# Side-chain changes in an antibody against a bacterial GIY-YIG domain-containing protein

Target sequence: MKRRSDRNYVLYSVTCSDTGDFYIGLTVATGRAFLRSVKVRWQKHVSRAYRENKAWAFCDFLRNNADADFRYEVIEVIRGRKNAYQRERELIAEFEPTLNTF

Starting antibody Fv, with heavy chain (HC) and light chain (LC) each numbered sequentially: VH: DVQLQESGPGLVKPSQSLSLTCSVTGYSITKRYFWNWIRQFPGNKLEWMGYINPFDFTRYNPSLKNRVSITRDTSKNQFFLKLNSVTAEDTARYYCTRMNPDDGYWGQGTLVTVSA VL: DIVMTQSQKFMSTSVGDRVSITCKASQNINNYLAWYQQKPGQSPKLLIYSASNRHTGVPDRFTGSGSGTDFTLTINNMKSEDLADYFCQQNRKAPWTFGAGTKLELK

Here is the predicted structure of the unmutated complex.
């Protein structure tokens, strides 16, 4: 395996198609199945939110939209952890996603 | 202050396509909100036609049976409506809007008449 | 599709009255409900979002209440400029849908 700082990272978005609310996130790429990596990462977020039953706005959104259709997209792939984190911050500032404000 | 303005032909012949432009000032169509087309029929009934989000994701009203498309040109801060195969039943005032989560700004609307 | 029902198409009222307009959703929409005002020849204007939050510049005499399926817009101290059509709209589930509207008229 490559060192963590040298690995590819996937910058992604998730959109609730019923409400239009969207999220920008980052995950490590595992091979070339970038969209699968995004779906797996999102499912982990959803599972954690339900298991922890926290009242934060993200968990409240998930509870209120449990049957929503979500769209997953790869925005870009970036090599290096520092570069990926910097790009994530830039995308969040540029797009102001409704689900990242928590 | 966000402002939205619709433009396009006011008369369209049956079976042709309706094309409209929404020009947006005071806010970027790439940020946060959802950019919609909504029409109002004679008799005041309102129908949501669809939206485009900051990432080019589109959602359409199934009642339009895949006749609708919404696209954008972010360099001009504009988004567009195309409605194919129009009939007299598509005669309405067409609005572009910025909606949700806490918003509901509408353009002034443009009347589109479908007539032979 | 979620059907939004405004059972009163017309309501007669007088200046100074307290007016309540109702809206019922065919299924739970939580607080994903907006109220719009439309005057003749004008586009709709947002009054209330998320069931109870006044949009910027909306007078205090307008209040929204309810959640789930039953919603109410209340106008306290009715003014002549409040004579308009009022629409509810849900944005919980696409397609987003509107009520048929309630027109306020003078007695």
């Amino acid at each position: 395996m490559k060192r963590r700082s040298d690995r590819n990272y996937v910058l992604y978005s998730v959109t609730c198609s019923d409400t239009g609310d969207f999220y920008i996130g980052l995950t490590v790429a595992t091979g070339r199945a970038f969209l699968r990596s995004v779906k797996v990462r999102w499912q982990k977020h959803v599972s954690r939110a339900y298991r922890e039953n926290k009242a934060w706005a993200f968990c409240d959104f998930l509870r209120n939209n449990a049957d929503a259709d979500f769209r997953y997209e790869v925005i870009e792939v970036i090599r290096g952890r520092k570069n990926a984190y910097q790009r994530e911050r830039e995308l969040i500032a540029e797009f102001e996603p409704t689900l990242n404000t928590f | 202050d966000v402002q939205l303005q619709e433009s396009g032909p006011g008369l369209v012949k049956p079976s042709q396509s309706l094309s409209l432009t929404c020009s947006v000032t005071g806010y970027s169509i790439t940020k946060r909100y959802f950019w919609n087309w909504i029409r109002q029929f004679p008799g005041n009934k309102l129908e949501w036609m669809g939206y485009i989000n900051p990432f080019d994701f589109t959602r359409y009203n199934p009642s339009l049976k895949n006749r609708v498309s919404i696209t954008r040109d972010t360099s001009k801060n504009q988004f567009f409506l195309k409605l194919n195969s129009v009939t007299a039943e598509d005669t309405a005032r067409y609005y572009c809007t910025r909606m949700n989560p806490d918003d509901g700004y509408w353009g002034q609307g443009t009347l589109v008449t479908v007539s032979a | 599709d979620i059907v939004m029902t405004q059972s009163q198409k017309f309501m007669s009222t007088s200046v100074g009255d307290r007016v309540s307009i109702t809206c019922k959703a065919s299924q739970n929409i939580n607080n994903y409900l907006a109220w719009y005002q439309q005057k003749p020849g004008q586009s709709p204007k947002l009054l209330i979002y998320s069931a109870s939050n006044r949009h910027t510049g909306v007078p205090d005499r307008f209040t929204g209440s309810g959640s789930g399926t039953d919603f109410t817009l209340t106008i306290n101290n009715m003014k002549s400029e409040d004579l308009a059509d009022y629409f509810c709209q849900q944005n919980r589930k696409a397609p987003w849908t509107f009520g048929a509207g309630t027109k306020l008229e003078l007695k």

Every structure here is computed, and every statement about binding rests on a prediction, not a measurement.

## HC proline 101 to arginine

In the starting design, which serves as the reference, HC Pro101 of CDR-H3 rests against the target's Thr98. Changing it to arginine is predicted to be neutral. The arginine forms a salt bridge with target Asp21, which may only compensate for the lost contact. The reference stands.

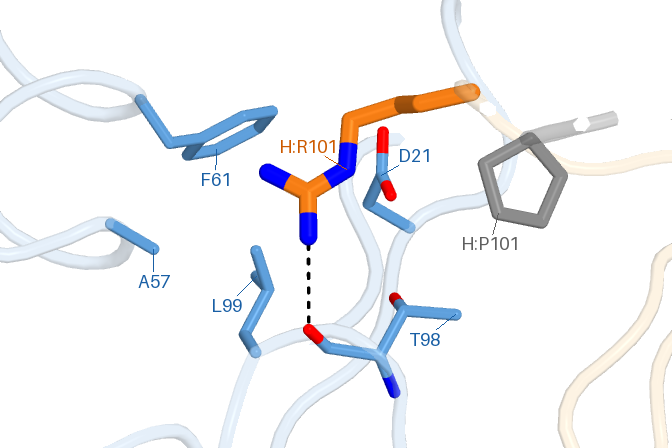
HC proline 101 to arginine near target Asp21 and Thr98, with the old side chain gray, the new one orange and target residues blue. The close-ups each come from a single predicted structure, whose polar contacts are dashed; the discussion ignores those that don't recur across predictions.

## HC phenylalanine 57 to glutamine

HC Phe57, in CDR-H2, lies across target Thr15, Ser17 and Arg71. Glutamine here is predicted to be tolerated, without gain, and is not kept. It only grazes the target, and the hydrogen bond from HC Asn53 to target Thr15 is among the contacts lost. New ones, including a backbone hydrogen bond from HC Thr58 to target Arg71, may make up the difference.

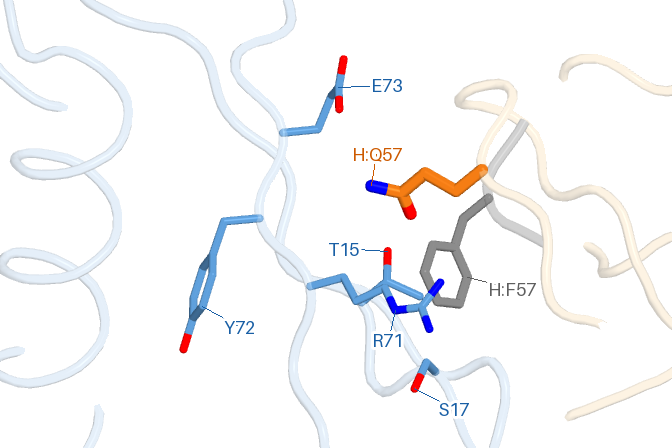
HC phenylalanine 57 to glutamine beside target Thr15, Ser17 and Arg71.

## HC asparagine 53 to threonine

HC Asn53, also in CDR-H2, hydrogen-bonds to target Thr15. With threonine in its place, the antibody is far less likely to bind, by the model, and has no reliable placement. The previous mutant lost that bond harmlessly, so the shape of the residue may matter more.

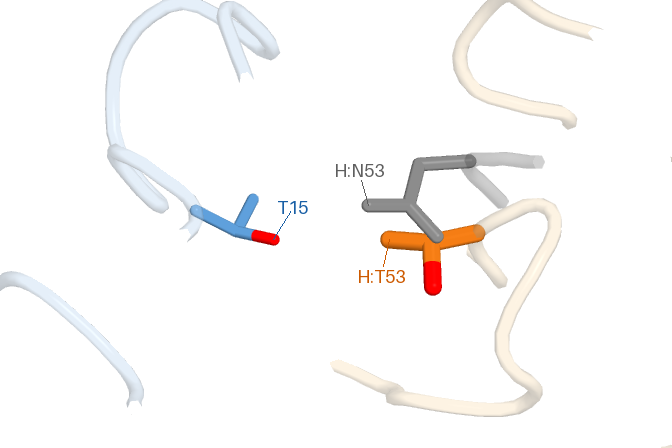
HC asparagine 53 to threonine next to target Thr15.

## HC arginine 32 to isoleucine and HC proline 54 to glutamine

HC Arg32, in CDR-H1, shares a main-chain hydrogen bond with target Phe95 and touches Glu96 and Thr98. HC Pro54 meets the target's Phe22 and Phe95. Substituting isoleucine and glutamine, respectively, is predicted to be severely damaging. No dependable complex emerges, and the loss cannot be assigned to either change.

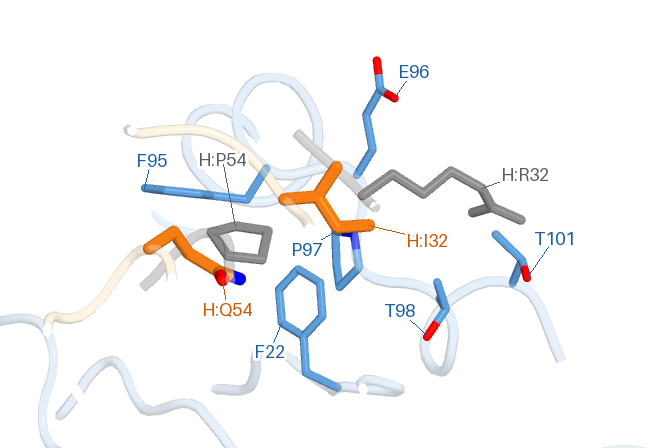
HC arginine 32 to isoleucine and HC proline 54 to glutamine around target Phe22, Phe95, Glu96 and Thr98.

## HC tyrosine 27 to leucine and LC tyrosine 32 to asparagine

This mutant replaces HC Tyr27, which just brushes target Glu96, and LC Tyr32, which hydrogen-bonds to target Asn65 from CDR-L1. It underperforms in silico, and its position on the target is uncertain. Asparagine may be too short to reach as the tyrosine does, but the HC change could also be responsible.

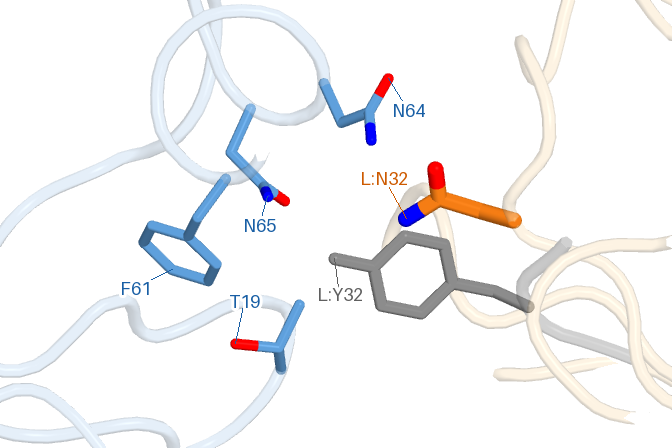
LC tyrosine 32 to asparagine near target Asn64 and Asn65.

## HC phenylalanine 55 to leucine

HC Phe55, in CDR-H2, covers a largely hydrophobic patch formed by target Ser13, Phe22, Ile24, Ile75 and Phe95. With leucine, the modelled interaction gets stronger, and this mutant becomes the reference.

Leucine keeps only the contacts with the two aromatic residues. Nearby, HC Tyr51 gains a hydrogen bond to the backbone of target Gly20 and HC Phe34 reaches target Thr98, while HC Asn53 loses its bond to Thr15. A smaller hydrophobic side chain plausibly lets the neighboring loops settle more favorably.

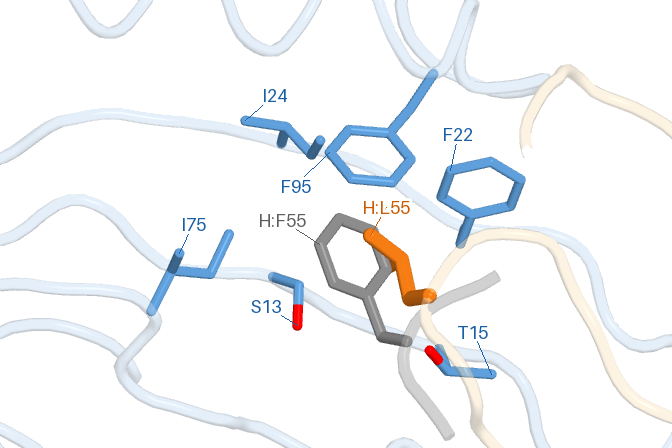
HC phenylalanine 55 to leucine among target Phe22, Ile24, Ile75 and Phe95.

## HC lysine 31 to glutamate

From CDR-H1, HC Lys31 hydrogen-bonds to the backbone of target Ala93 and Glu94 and forms a salt bridge with Glu96. Glutamate is predicted to be strongly deleterious, and the model finds no convincing pose. The likely cause is electrostatic. Carbonyl oxygens at the end of a helix and an adjacent carboxylate suit a positively charged hydrogen-bond donor, but would repel an acid.

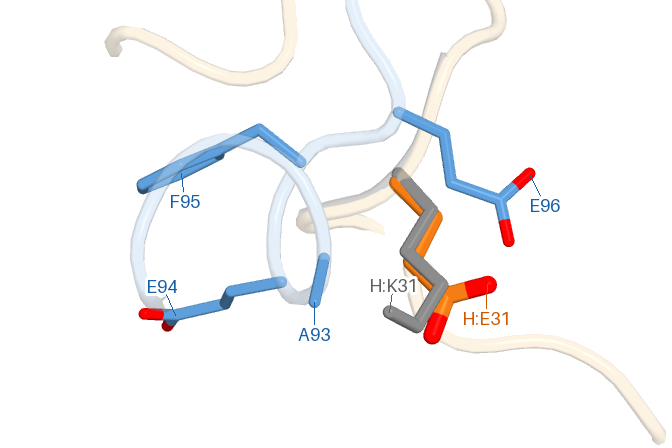
HC lysine 31 to glutamate facing target Ala93, Glu94 and Glu96.

## HC asparagine 53 to isoleucine

In the present reference, HC Asn53 only skims target Thr15, Gly20 and Phe22. Changing it to isoleucine makes the modelled interaction much weaker and leaves the pose unresolved. Such light contacts do not explain the loss. As with threonine, the replacement may fail to support the conformation of CDR-H2.

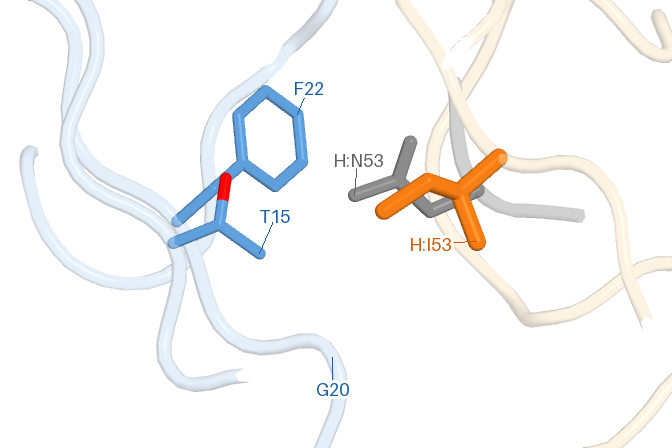
HC asparagine 53 to isoleucine near target Thr15, Gly20 and Phe22.

## HC proline 101 to arginine, alongside HC Leu55

HC Pro101 now has no persistent contact with the target. Arginine leaves the predicted binding essentially unchanged and is not adopted. It finds no lasting partner either, so the earlier salt bridge to target Asp21 seems to depend on context. LC Asn30 loses touch with target Asn64, at no evident cost.

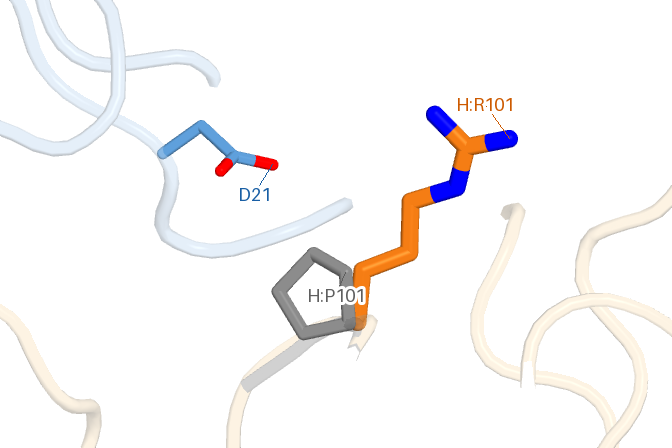
HC proline 101 to arginine, shown with target Asp21.

## HC proline 54 to phenylalanine

HC Pro54 sits against target Phe22 in the reference. The phenylalanine mutant underperforms badly in silico and cannot be placed with confidence. Proline offers a compact nonpolar surface and restrains the backbone, and a bulky ring probably cannot fill the same role.

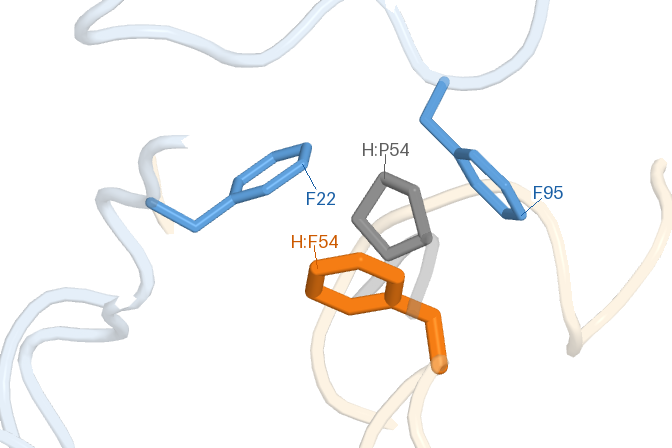
HC proline 54 to phenylalanine beside target Phe22 and Phe95.

## HC arginine 59 to glutamine

HC Arg59, in CDR-H2, hydrogen-bonds to the backbone and side chain of target Ser17 and forms a salt bridge with Asp18. The model rates glutamine about as likely to bind, so the reference stays. The bond to the Ser17 backbone survives, and HC Phe34 gains contact with target Phe22. The salt bridge appears dispensable.

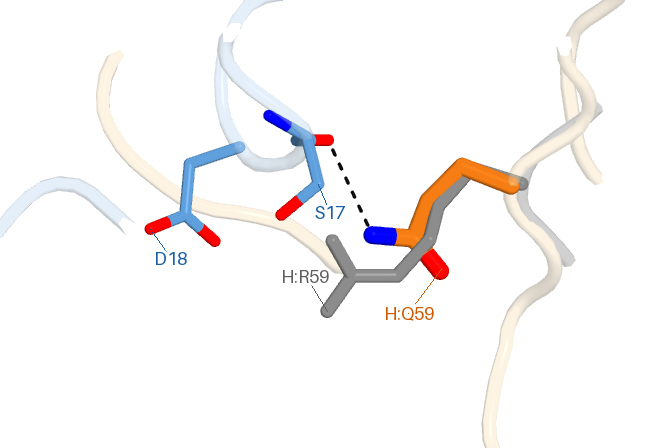
HC arginine 59 to glutamine at target Ser17 and Asp18.

## LC tyrosine 32 to aspartate

LC Tyr32 leans on target Thr19 and hydrogen-bonds to Asn65. Aspartate is predicted to be damaging. It makes no stable contact, HC Phe34 parts from target Asp21 and Thr98, and LC Asn30 parts from target Asn64. Together with the earlier asparagine mutant, this suggests that a short polar side chain lacks the reach and surface of tyrosine.

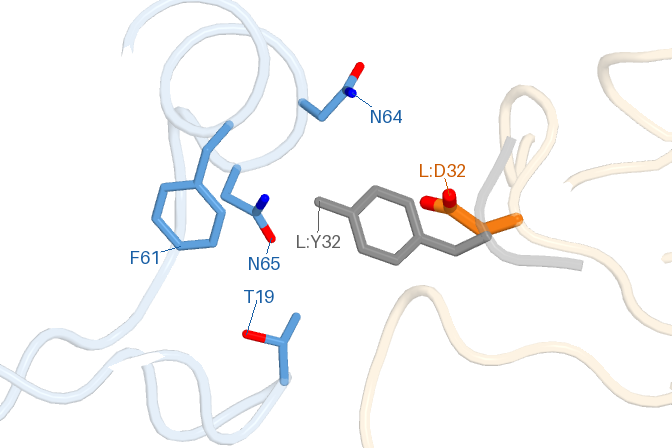
LC tyrosine 32 to aspartate near target Thr19, Asn64 and Asn65.

## HC arginine 32 to serine and LC tryptophan 96 to serine

HC Arg32 bonds through its main chain to target Phe95 and touches Glu96. LC Trp96, in CDR-L3, hydrogen-bonds to the backbone of target Asp18 and lies against Thr19. With serine at both positions, the modelled interaction gets far weaker.

HC Ser32 retains the main-chain bond and adds one to the backbone of target Glu96, whereas LC Ser96 has no lasting contact. A new salt bridge from LC Lys93 to target Asp67 does not rescue the mutant. Loss of the indole is a plausible cause, but neither change is tested alone.

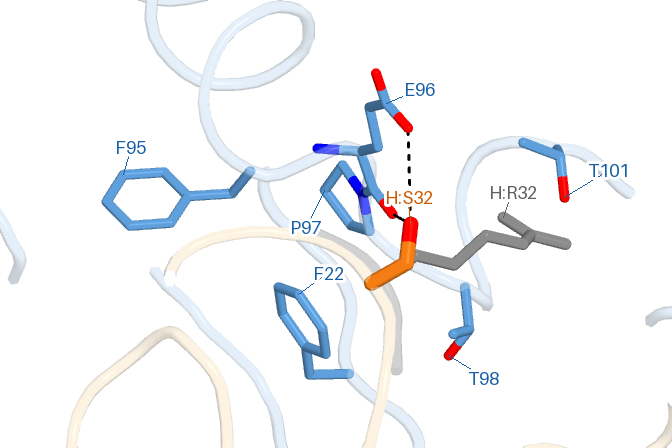
HC arginine 32 to serine beside target Phe95 and Glu96.

## HC asparagine 53 to glycine and HC leucine 55 to phenylalanine

HC Asn53 lightly contacts target Thr15, Gly20 and Phe22, and HC Leu55 rests on Phe22 and Phe95. Introducing glycine and restoring phenylalanine makes the antibody much less likely to bind, by the model, with no trustworthy pose.

This mutant differs from the starting design only by the glycine, which implicates that change in the loss of a defined complex. Threonine, isoleucine and glycine all fare poorly here, suggesting that the asparagine side chain helps organize the loop.

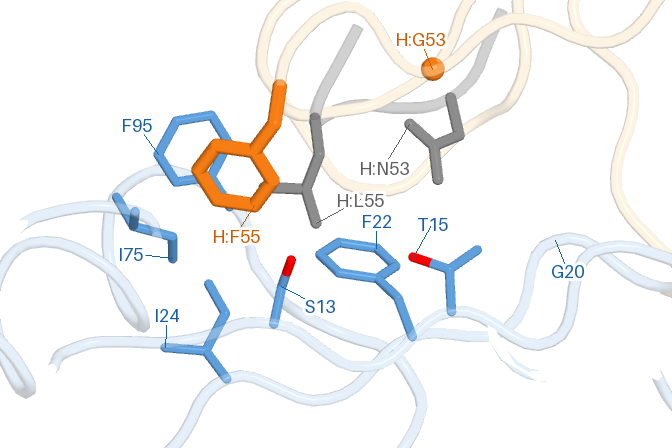
HC asparagine 53 to glycine and HC leucine 55 to phenylalanine near target Thr15, Gly20, Phe22 and Phe95.

## LC arginine 92 to glutamine

LC Arg92, in CDR-L3, hydrogen-bonds to the backbone of target Asn64 and forms a salt bridge with Asp67. Glutamine is predicted to be advantageous and is carried forward in the new reference. It gives up the salt bridge, keeps the backbone bond and adds a hydrogen bond to target Asn65. An amide can both donate and accept hydrogen bonds, which may suit these asparagines better than a long, charged side chain does.

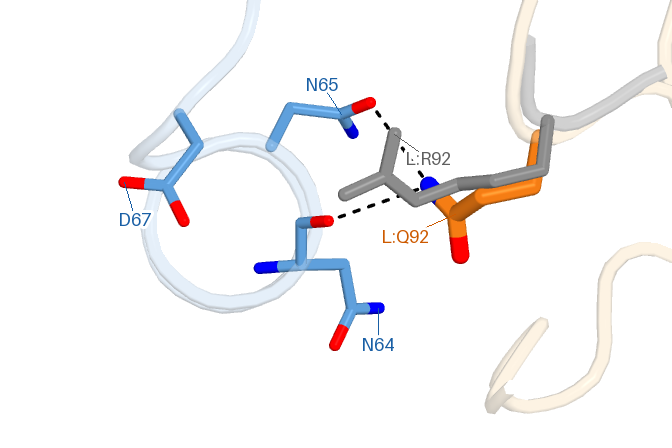
LC arginine 92 to glutamine near target Asn64, Asn65 and Asp67.

## HC proline 54 to phenylalanine, alongside LC Gln92

HC Pro54, still in contact with target Phe22, is changed to phenylalanine in the updated reference. The prediction is again strongly deleterious. This time there is a pose to inspect. The new ring touches Phe22 and HC Phe34 reaches target Thr15 and Ser17, but HC Lys31 loses its hydrogen bonds to the backbone of target Ala93 and Glu94. The added bulk seems to shift the antibody and dislodge that lysine.

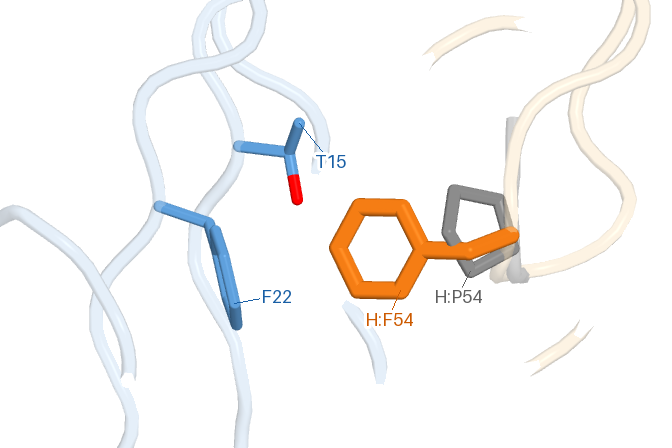
HC proline 54 to phenylalanine near target Thr15 and Phe22, with the old binder laid onto the new pose.

## HC arginine 59 to leucine

HC Arg59 engages target Ser17 through packing and hydrogen bonds, and pairs with Asp18. Leucine is predicted to be neutral and is not retained. It keeps only the packing against Ser17, and LC Lys93 also loses a salt bridge to target Asp18. Since glutamine is tolerated too, the polar contacts at this position probably contribute little.

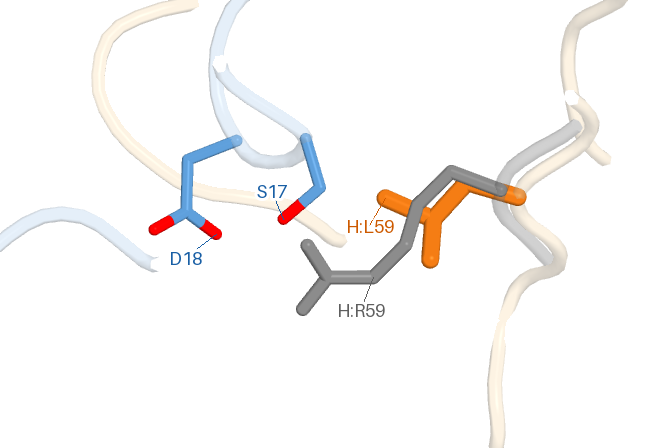
HC arginine 59 to leucine at target Ser17 and Asp18.

## HC phenylalanine 34 to valine and HC proline 101 to arginine

HC Phe34, in CDR-H1, touches target Gly20, Asp21 and Thr98, while HC Pro101 has no regular partner. The mutant with valine and arginine outperforms the reference in silico, and both changes are kept.

Valine contacts only Gly20, the arginine remains unengaged, and HC Asn53 gains a hydrogen bond to the Gly20 backbone. HC Arg32 loses contact with target Thr98, and HC Arg59 packs less against Ser17. Reduced bulk may let the target loop fit more closely. Although the arginine alone is neutral in earlier references, valine is never tested separately, so the credit belongs to the pair.

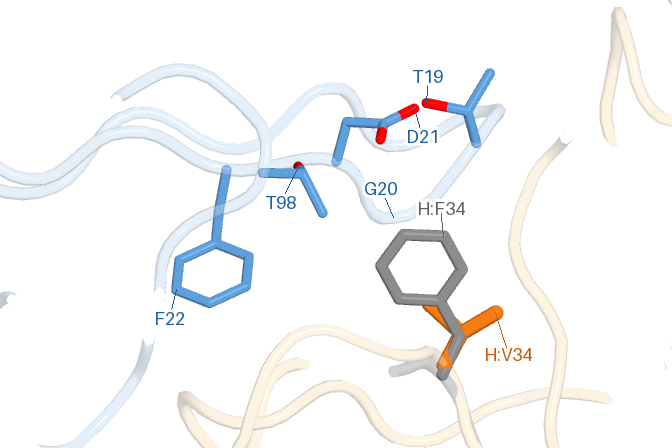
HC phenylalanine 34 to valine near target Gly20, Asp21 and Thr98.

## The final design and what the target prefers

That last mutant is the best overall. It carries HC Val34, HC Leu55, HC Arg101 and LC Gln92, has a confidently modelled interface, and is predicted to be far more likely to bind than the starting design.

Final sequence: VH: DVQLQESGPGLVKPSQSLSLTCSVTGYSITKRYVWNWIRQFPGNKLEWMGYINPLDFTRYNPSLKNRVSITRDTSKNQFFLKLNSVTAEDTARYYCTRMNRDDGYWGQGTLVTVSA VL: DIVMTQSQKFMSTSVGDRVSITCKASQNINNYLAWYQQKPGQSPKLLIYSASNRHTGVPDRFTGSGSGTDFTLTINNMKSEDLADYFCQQNQKAPWTFGAGTKLELK

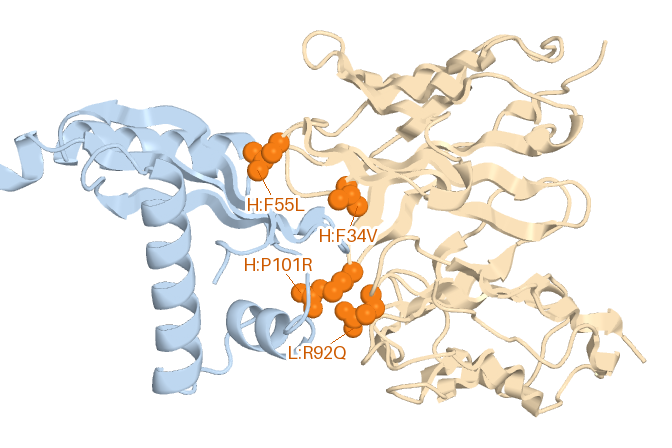
The whole final complex, with the target pale blue, the binder pale orange and the side chains that differ from the start as orange spheres.

The predictions favor a positively charged donor at HC 31, facing the backbone of target Ala93 and Glu94 and the carboxylate of Glu96. Against the target's Phe22 and Phe95, they favor compact nonpolar residues, with proline at HC 54 and leucine at HC 55.

The target loop from Ser17 to Gly20 offers backbone hydrogen bonds, taken up by HC Tyr51, HC Asn53, LC Ala94 and LC Trp96. The asparagine is especially intolerant of replacement in the model. The evidence for the tryptophan, and for valine at HC 34, comes only from paired changes. At target Asn64 and Asn65, the predictions favor neutral hydrogen-bonding side chains with enough reach: tyrosine at LC 32 and glutamine at LC 92.

HC 57, 59 and 101 accept the substitutions tried, and an extra salt bridge or a larger contact area does not by itself improve predicted binding. The model argues against an acid at HC 31, a bulky ring at HC 54, the loss of asparagine at HC 53 and a short polar residue at LC 32.